Nanobody design against ribosomal protein bS16

The target is small ribosomal subunit protein bS16 from Candidatus Tremblaya phenacola.

Target sequence: MLTIRFTRRGARNIPFYNIVVADSRSKRDGKFIEKIGFYEPINKAIMVDTERLGFWVSSGALASCAVLKVIKRLRVKHGSQLGNNND

Starting nanobody, numbered sequentially along the chain: DVQLVESGGGLVQAGGSLRVSCAASGRTISRYDMGWFRQAPGKEREFVAAILWLGDPTYYADSVKGRFTISRDSAKNTVYLQMNSLKPEDTAVYYCAADNPGRGGPIDEEKGYAYWGQGTQVTVSS

Modelled complex:
Amino acid sequence: MLTIRFTRRGARNIPFYNIVVADSRSKRDGKFIEKIGFYEPINKAIMVDTERLGFWVSSGALASCAVLKVIKRLRVKHGSQLGNNND
Amino acid sequence: DVQLVESGGGLVQAGGSLRVSCAASGRTISRYDMGWFRQAPGKEREFVAAILWLGDPTYYADSVKGRFTISRDSAKNTVYLQMNSLKPEDTAVYYCAADNPGRGGPIDEEKGYAYWGQGTQVTVSS
């Protein structure tokens, strides 16, 4: 089963997370299939590649409750859609 | 796999500025977190700066904040480190690094990165 979840990316007491697609059986901070975003709790900043999110969700990946809660709380421009910050 | 080649190192007077570059080949760097590390003689390699793939957020070691700027030019597949107000303590071999797309790890530690360049020497004279 594929999940969309946080994995720790920060260090030295700086909470910073990648949002990744991973097998649900993988360790939280272990292997993952793809990075699709990041979350900085202190700055309350979240960015998600919505094209990749949409692809994985349509492919049956399930977002964790933690990811969904953060996305809902911090979304600014999207009612039912997730933001996209292409560079 | 991505190959990284640093360039732009050299000798500079204290207080001066220098820009080092990291050219990537094999893959575009648009999906990679990129970092700079440095190693002075007799010391362990230390984190300098990182730039993340999505939206280009940047992070710096305390010792270089306000003086160094990391940036990315995706069209040239290149990462830069602009070093201003250089000090003799900045003398080191500077290494470019890219993360492993399938593994996590701390952004400010070597284990957070899978691909490394050969390094470029920066020497700051007093």
């Amino acid at each position: 089963m594929l999940t969309i979840r946080f994995t720790r990316r920060g260090a030295r007491n700086i909470p910073f997370y990648n949002i990744v697609v991973a097998d649900s059986r993988s360790k939280r901070d272990g292997k993952f299939i793809e990075k699709i975003g990041f979350y900085e709790p202190i700055n309350k900043a979240i960015m998600v590649d919505t094209e990749r999110l949409g692809f994985w969700v349509s492919s049956g990946a399930l977002a964790s409750c933690a990811v969904l809660k953060v996305i809902k709380r911090l979304r600014v421009k999207h009612g039912s859609q997730l933001g996209n910050n292409n560079d | 796999d991505v190959q990284l080649v640093e360039s732009g190192g050299g000798l500079v007077q204290a207080g001066g500025s220098l820009r080092v570059s990291c050219a990537a080949s094999g893959r575009t760097i648009s999906r990679y977190d990129m970092g700079w590390f440095r190693q002075a003689p007799g010391k362990e390699r230390e984190f300098v700066a990182a730039i993340l793939w999505l939206g280009d957020p940047t992070y710096y070691a305390d010792s270089v904040k306000g003086r160094f700027t990391i940036s990315r030019d995706s069209a040239k597949n290149t990462v830069y480190l602009q070093m201003n107000s250089l000090k003799p303590e900045d003398t080191a071999v500077y290494y470019c690094a890219a993360d492993n797309p399938g593994r996590g790890g701390p952004i400010d530690e070597e284990k957070g990165y899978a691909y490394w360049g050969q390094g470029t020497q920066v020497t700051v004279s007093s």

All structures and changes in binding described here are predictions, not measurements.

Trial 1. R31->Y with G105->P is predicted to diminish binding. No reliable pose emerges. In CDR1, R31 had formed salt bridges with target E34 and D49, which tyrosine cannot replace. In CDR3, G105 had hydrogen-bonded to target R9 through its backbone, which proline may distort.

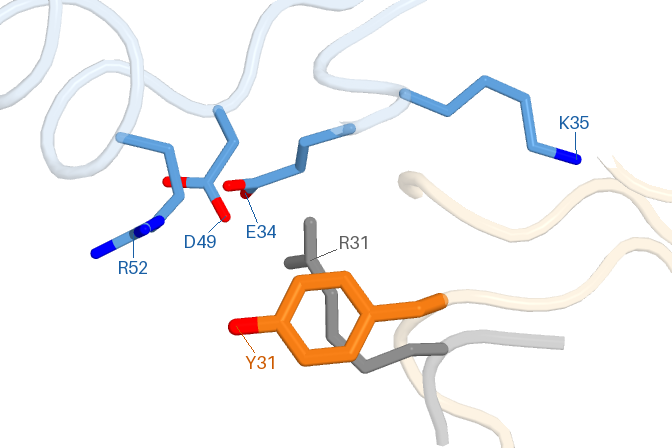
R31->Y near target E34, K35 and D49, with the old side chain gray, the new one orange and target residues blue. In every panel, a dashed line is a polar contact in that particular model; the text counts only contacts that most of the models share.

Trial 2. G55->K, R103->S and P106->L leave predicted binding about unchanged and are not kept. K55 in CDR2 rests against target M47, and L106 in CDR3 against target G10 and A11. Serine removes R103's like-charge encounter with target K31, but also its packing there. Binder G102 loses a backbone hydrogen bond to target F32 while I107 gains one to target G10, so gains and losses may cancel.

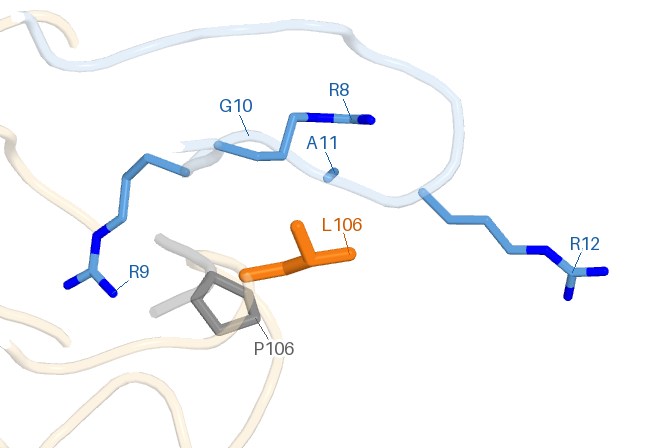
P106->L beside target R9, G10 and A11.

Trial 3. Together, D33->F and D56->R are predicted to diminish binding. The complex has no dependable pose. D56 in CDR2 had no steady contact, whereas D33 in CDR1 formed salt bridges with target R9 and K35. Losing that negative charge is the likelier cause.

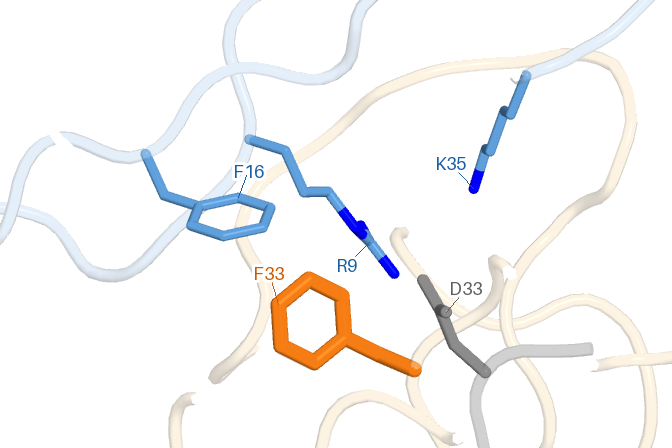
D33->F near target R9, F16 and K35.

Trial 4. D99->E and I107->F, both in CDR3, are predicted to boost binding, giving a new best design so far. The longer E99 preserves the salt bridges to target R9 and K35. F107 keeps its backbone hydrogen bond to target R9 and adds packing against R9 and G10, plausibly because a flat ring suits this loop. Elsewhere, binder W53 gains a hydrogen bond to target N18, while R31 loses its bridge to target E34.

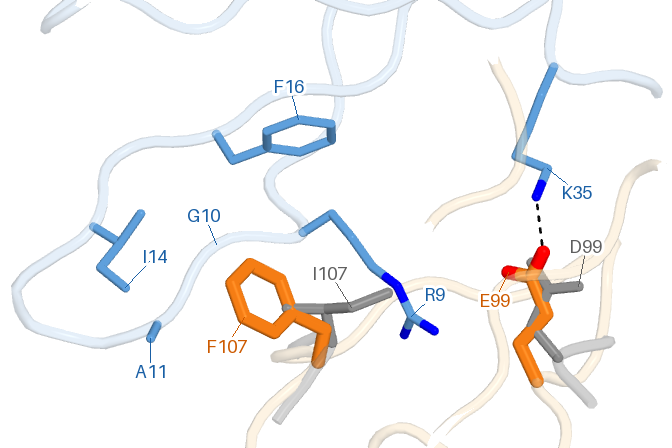
I107->F and D99->E with target R9, G10 and K35.

Trial 5. L54->H with Y113->K is predicted to diminish binding sharply. The model finds no convincing pose. L54 in CDR2 had lain against target G37, F38 and M47, a nonpolar patch that may suit histidine poorly. Y113 in CDR3 only grazed target R9, but lysine could bring repulsion there.

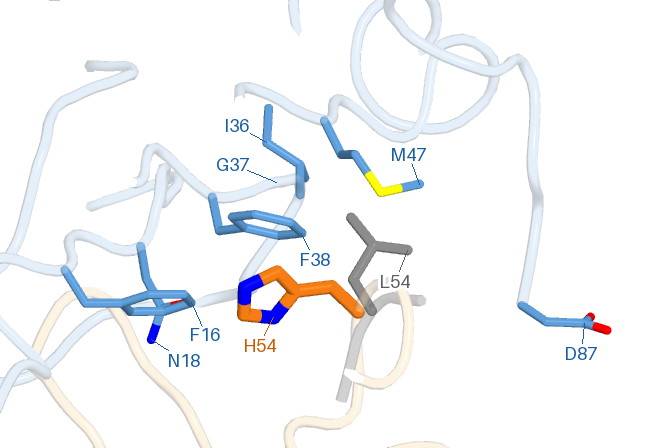
L54->H laid onto the earlier design's pose, near target G37, F38 and M47.

Trial 6. Predicted binding holds roughly steady with the CDR2 edits L52->M and W53->Q, and neither is kept. Methionine covers target F16 as leucine did. Glutamine gives up tryptophan's hydrogen bond to target N18 and its packing along K35, I36 and G37. A new hydrogen bond to target K35, which binder L54 now also contacts, may compensate.

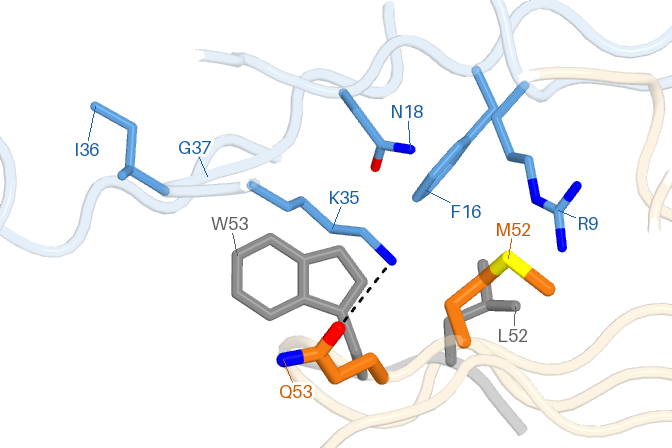
W53->Q and L52->M with target F16, N18 and K35.

Trial 7. The pair W53->D and G102->Y is predicted to diminish binding greatly. No pose is trustworthy. Aspartate is much shorter than tryptophan or glutamine and may replace neither the packing nor the hydrogen bonding along the target's K35 strand. Tyrosine could also disturb CDR3 where G102 pairs with the backbone of target F32.

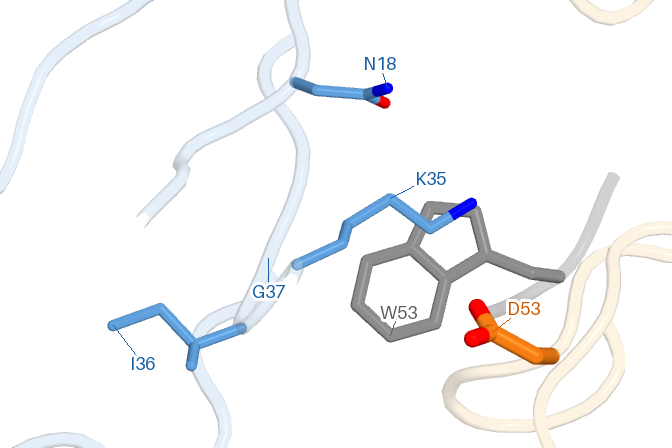
W53->D beside target N18, K35, I36 and G37.

Trial 8. G102->Q, F107->Y and Y113->V are predicted to diminish binding. Q102 retains the backbone bond to target F32, and Y107 extends the ring's packing to target A11. V113 loses a light contact with target R9. Binder G112 loses its backbone hydrogen bond to R9, though G105 gains one to target R8. These small shifts do not clearly explain the decline.

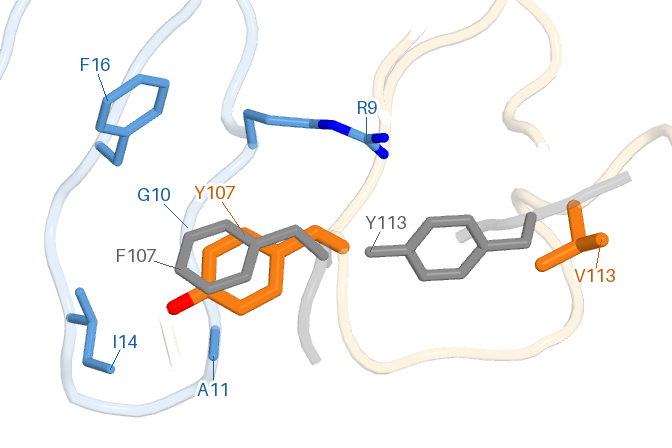
F107->Y and Y113->V around target R9, G10 and A11.

Trial 9. Combining G55->H, Y59->V and R103->D is predicted to diminish binding. D103 turns a like-charge contact with target K31 into a salt bridge, and H55 lies against target M47, both apparently favorable. In CDR2, however, the short V59 loses tyrosine's hydrogen bond to target E40 and most of its contact with I14, which may outweigh them.

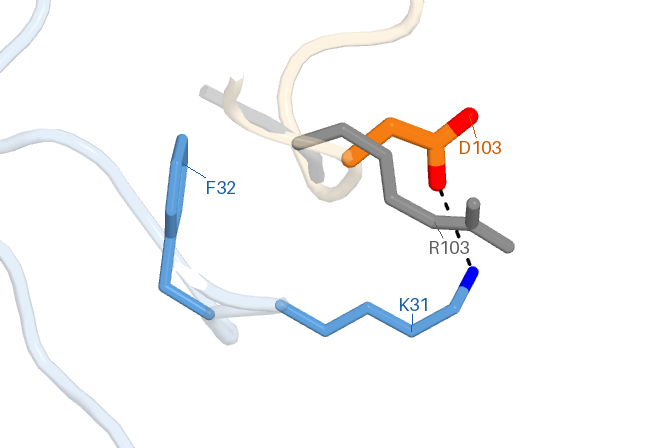
R103->D beside target K31 and F32.

Trial 10. L54->I with R103->T is predicted to diminish binding. I54 adds target K35 to leucine's contacts, but neighboring W53 loses its hydrogen bond to target N18 and its packing on I36 and G37. T103 only brushes target K31, where arginine had packed. The lost contacts may cost more than removing the repulsion saves.

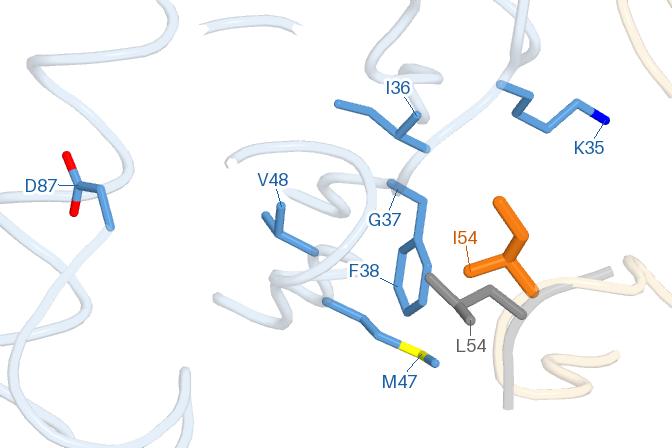
L54->I near target K35, G37, F38 and M47.

Trial 11. R31->A, Y59->L, G102->N and G105->I are predicted to diminish binding severely. No credible pose remains. Alanine cannot form R31's salt bridge to target D49, nor leucine Y59's hydrogen bond to target E40. The two glycines had made backbone bonds to target F32 and R9. Any of these edits could contribute.

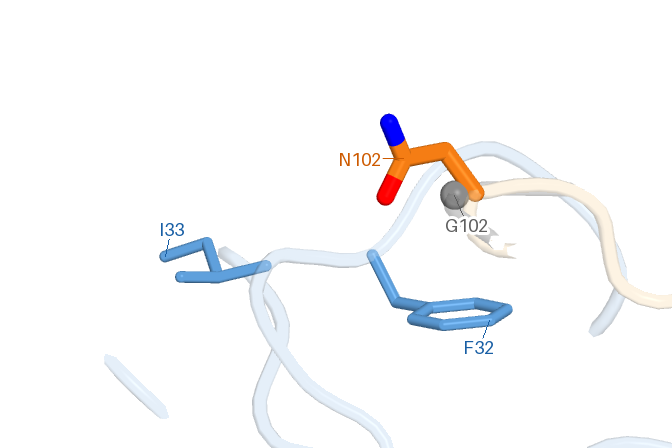
G102->N beside target F32 and I33.

Trial 12. D33->W with E99->W is predicted to diminish binding steeply. The pose can no longer be placed with confidence. Both acids had formed salt bridges with target R9 and K35, and two bulky neutral rings probably crowd the site while leaving those charges unpaired.

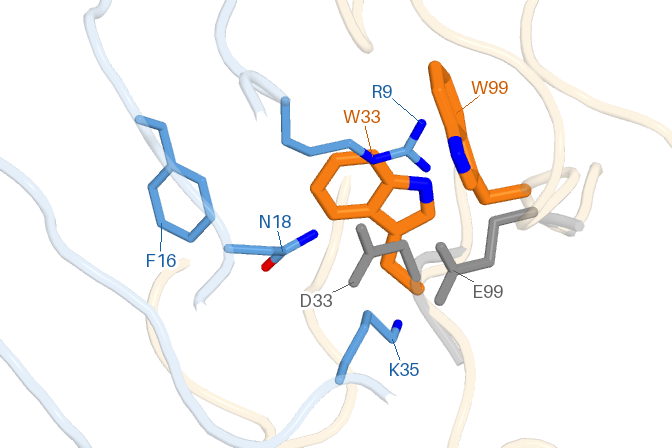
D33->W and E99->W laid onto the earlier design's pose, near target R9 and K35.

Trial 13. L54->I, R103->H and G112->T are predicted to boost binding greatly, and this becomes the best design so far. H103, probably mostly neutral, keeps the packing on target K31 without arginine's repulsion and adds a backbone hydrogen bond to target R9. Binder G104 now pairs with the backbone of target G30, while T112 loses glycine's bond to R9. I54 trades target M47 for K35, and W53 again loses its bond to target N18. Since L54->I also appears in trial 10, the difference points to the CDR3 edits, without separating them.

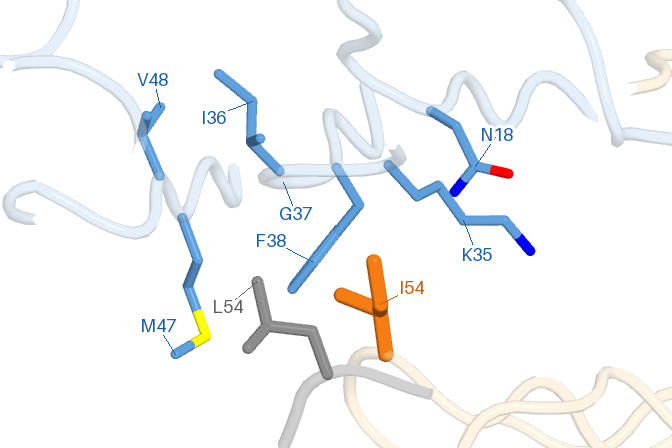
L54->I among target K35, G37, F38 and M47.

Trial 14. I54->V, G102->F and F107->I are predicted to diminish binding substantially. The smaller V54 retains only target F38, losing K35 and G37. I107 loses the ring's contacts with target G10 and I14, and binder Y59 no longer bonds to target E40. F102 keeps its backbone bond to target F32, so thinner packing at 54 and 107 is a plausible cause.

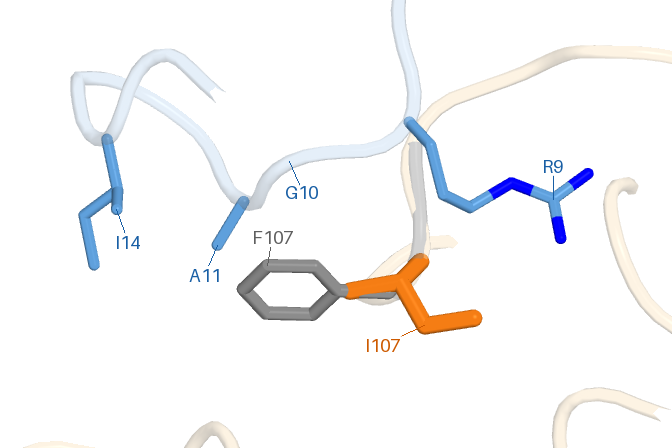
F107->I against target R9, G10, A11 and I14.

Trial 15. Making I54->F, G102->N, H103->D and G105->Y together is predicted to diminish binding heavily. No reliable pose is found. The edits alter the residues lying against target F38 and K31 and those making backbone bonds to target F32 and R9. As in trials 1 and 11, a lost pose accompanies replacement of G105, suggesting that CDR3 needs glycine's small size or flexibility there.

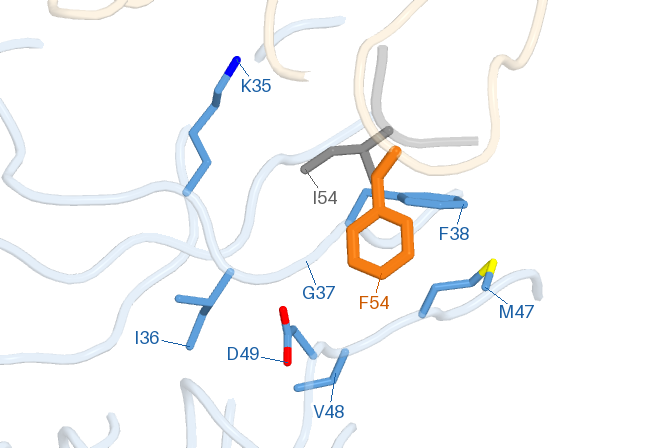
I54->F near target K35, G37 and F38.

Trial 16. I54->W, D56->G, G102->N and P106->K are predicted to boost binding, and all are carried forward. W54 reaches target M47, V48 and D49, while W53 regains target N18 and I36 and R31 regains its bridge to D49. G56 lightly touches target F38. N102 keeps the backbone bond to target F32 and adds a hydrogen bond to the backbone of I33, so asparagine can fit here despite trials 11 and 15. K106 settles against target G10 and A11. These gains seem to outweigh the loss of binder Y59's bond to target E40 and L52's contact with target R9.

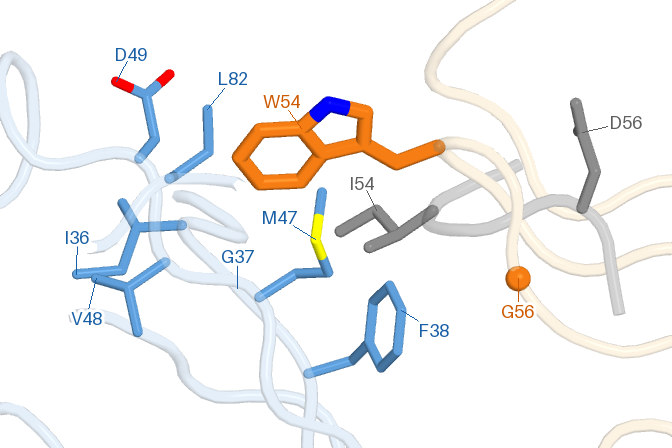
I54->W and D56->G with target F38, M47, V48 and D49.

The best design overall comes from trial 16. It has a confidently modelled interface and is predicted to bind far better than the start.

Final sequence: DVQLVESGGGLVQAGGSLRVSCAASGRTISRYDMGWFRQAPGKEREFVAAILWWGGPTYYADSVKGRFTISRDSAKNTVYLQMNSLKPEDTAVYYCAAENPNHGGKFDEEKTYAYWGQGTQVTVSS

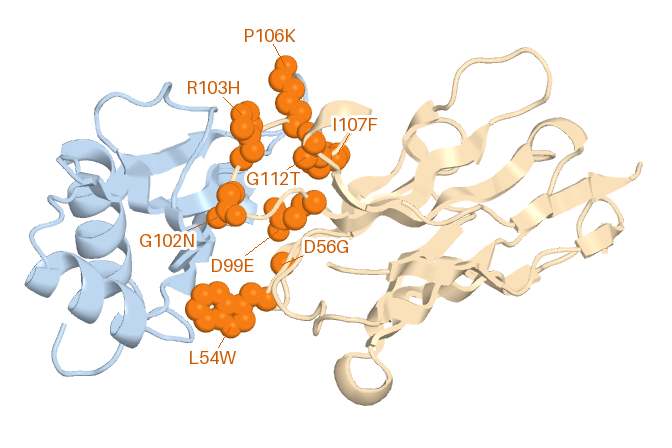
The whole final complex, with the target pale blue, the binder pale orange and side chains that differ from the start as orange spheres.

The predictions favor a binder that meets target R9 and K35 with two acids, D33 and E99, and target D49 with R31. In CDR2 they favor broad packing side chains: L52 and P57 on target F16, W53 along target K35 to F38, W54 on target M47 to D49, and Y59 on target I14. Methionine at 52 paired with glutamine at 53 is tolerated.

In CDR3, the favored arrangement makes backbone hydrogen bonds to target R9, G30 and F32, with N102 also bonding to target I33. It places H103 against target K31, K106 and an aromatic F107 on the target's R9 to A11 loop, and T112 against target R9.

The predictions argue against bulky neutral replacements for the two acids, removing R31 or G105, shortening Y59, and putting aspartate at 53 or histidine or valine at 54. Every trial combines edits, so these preferences for individual positions remain inferences.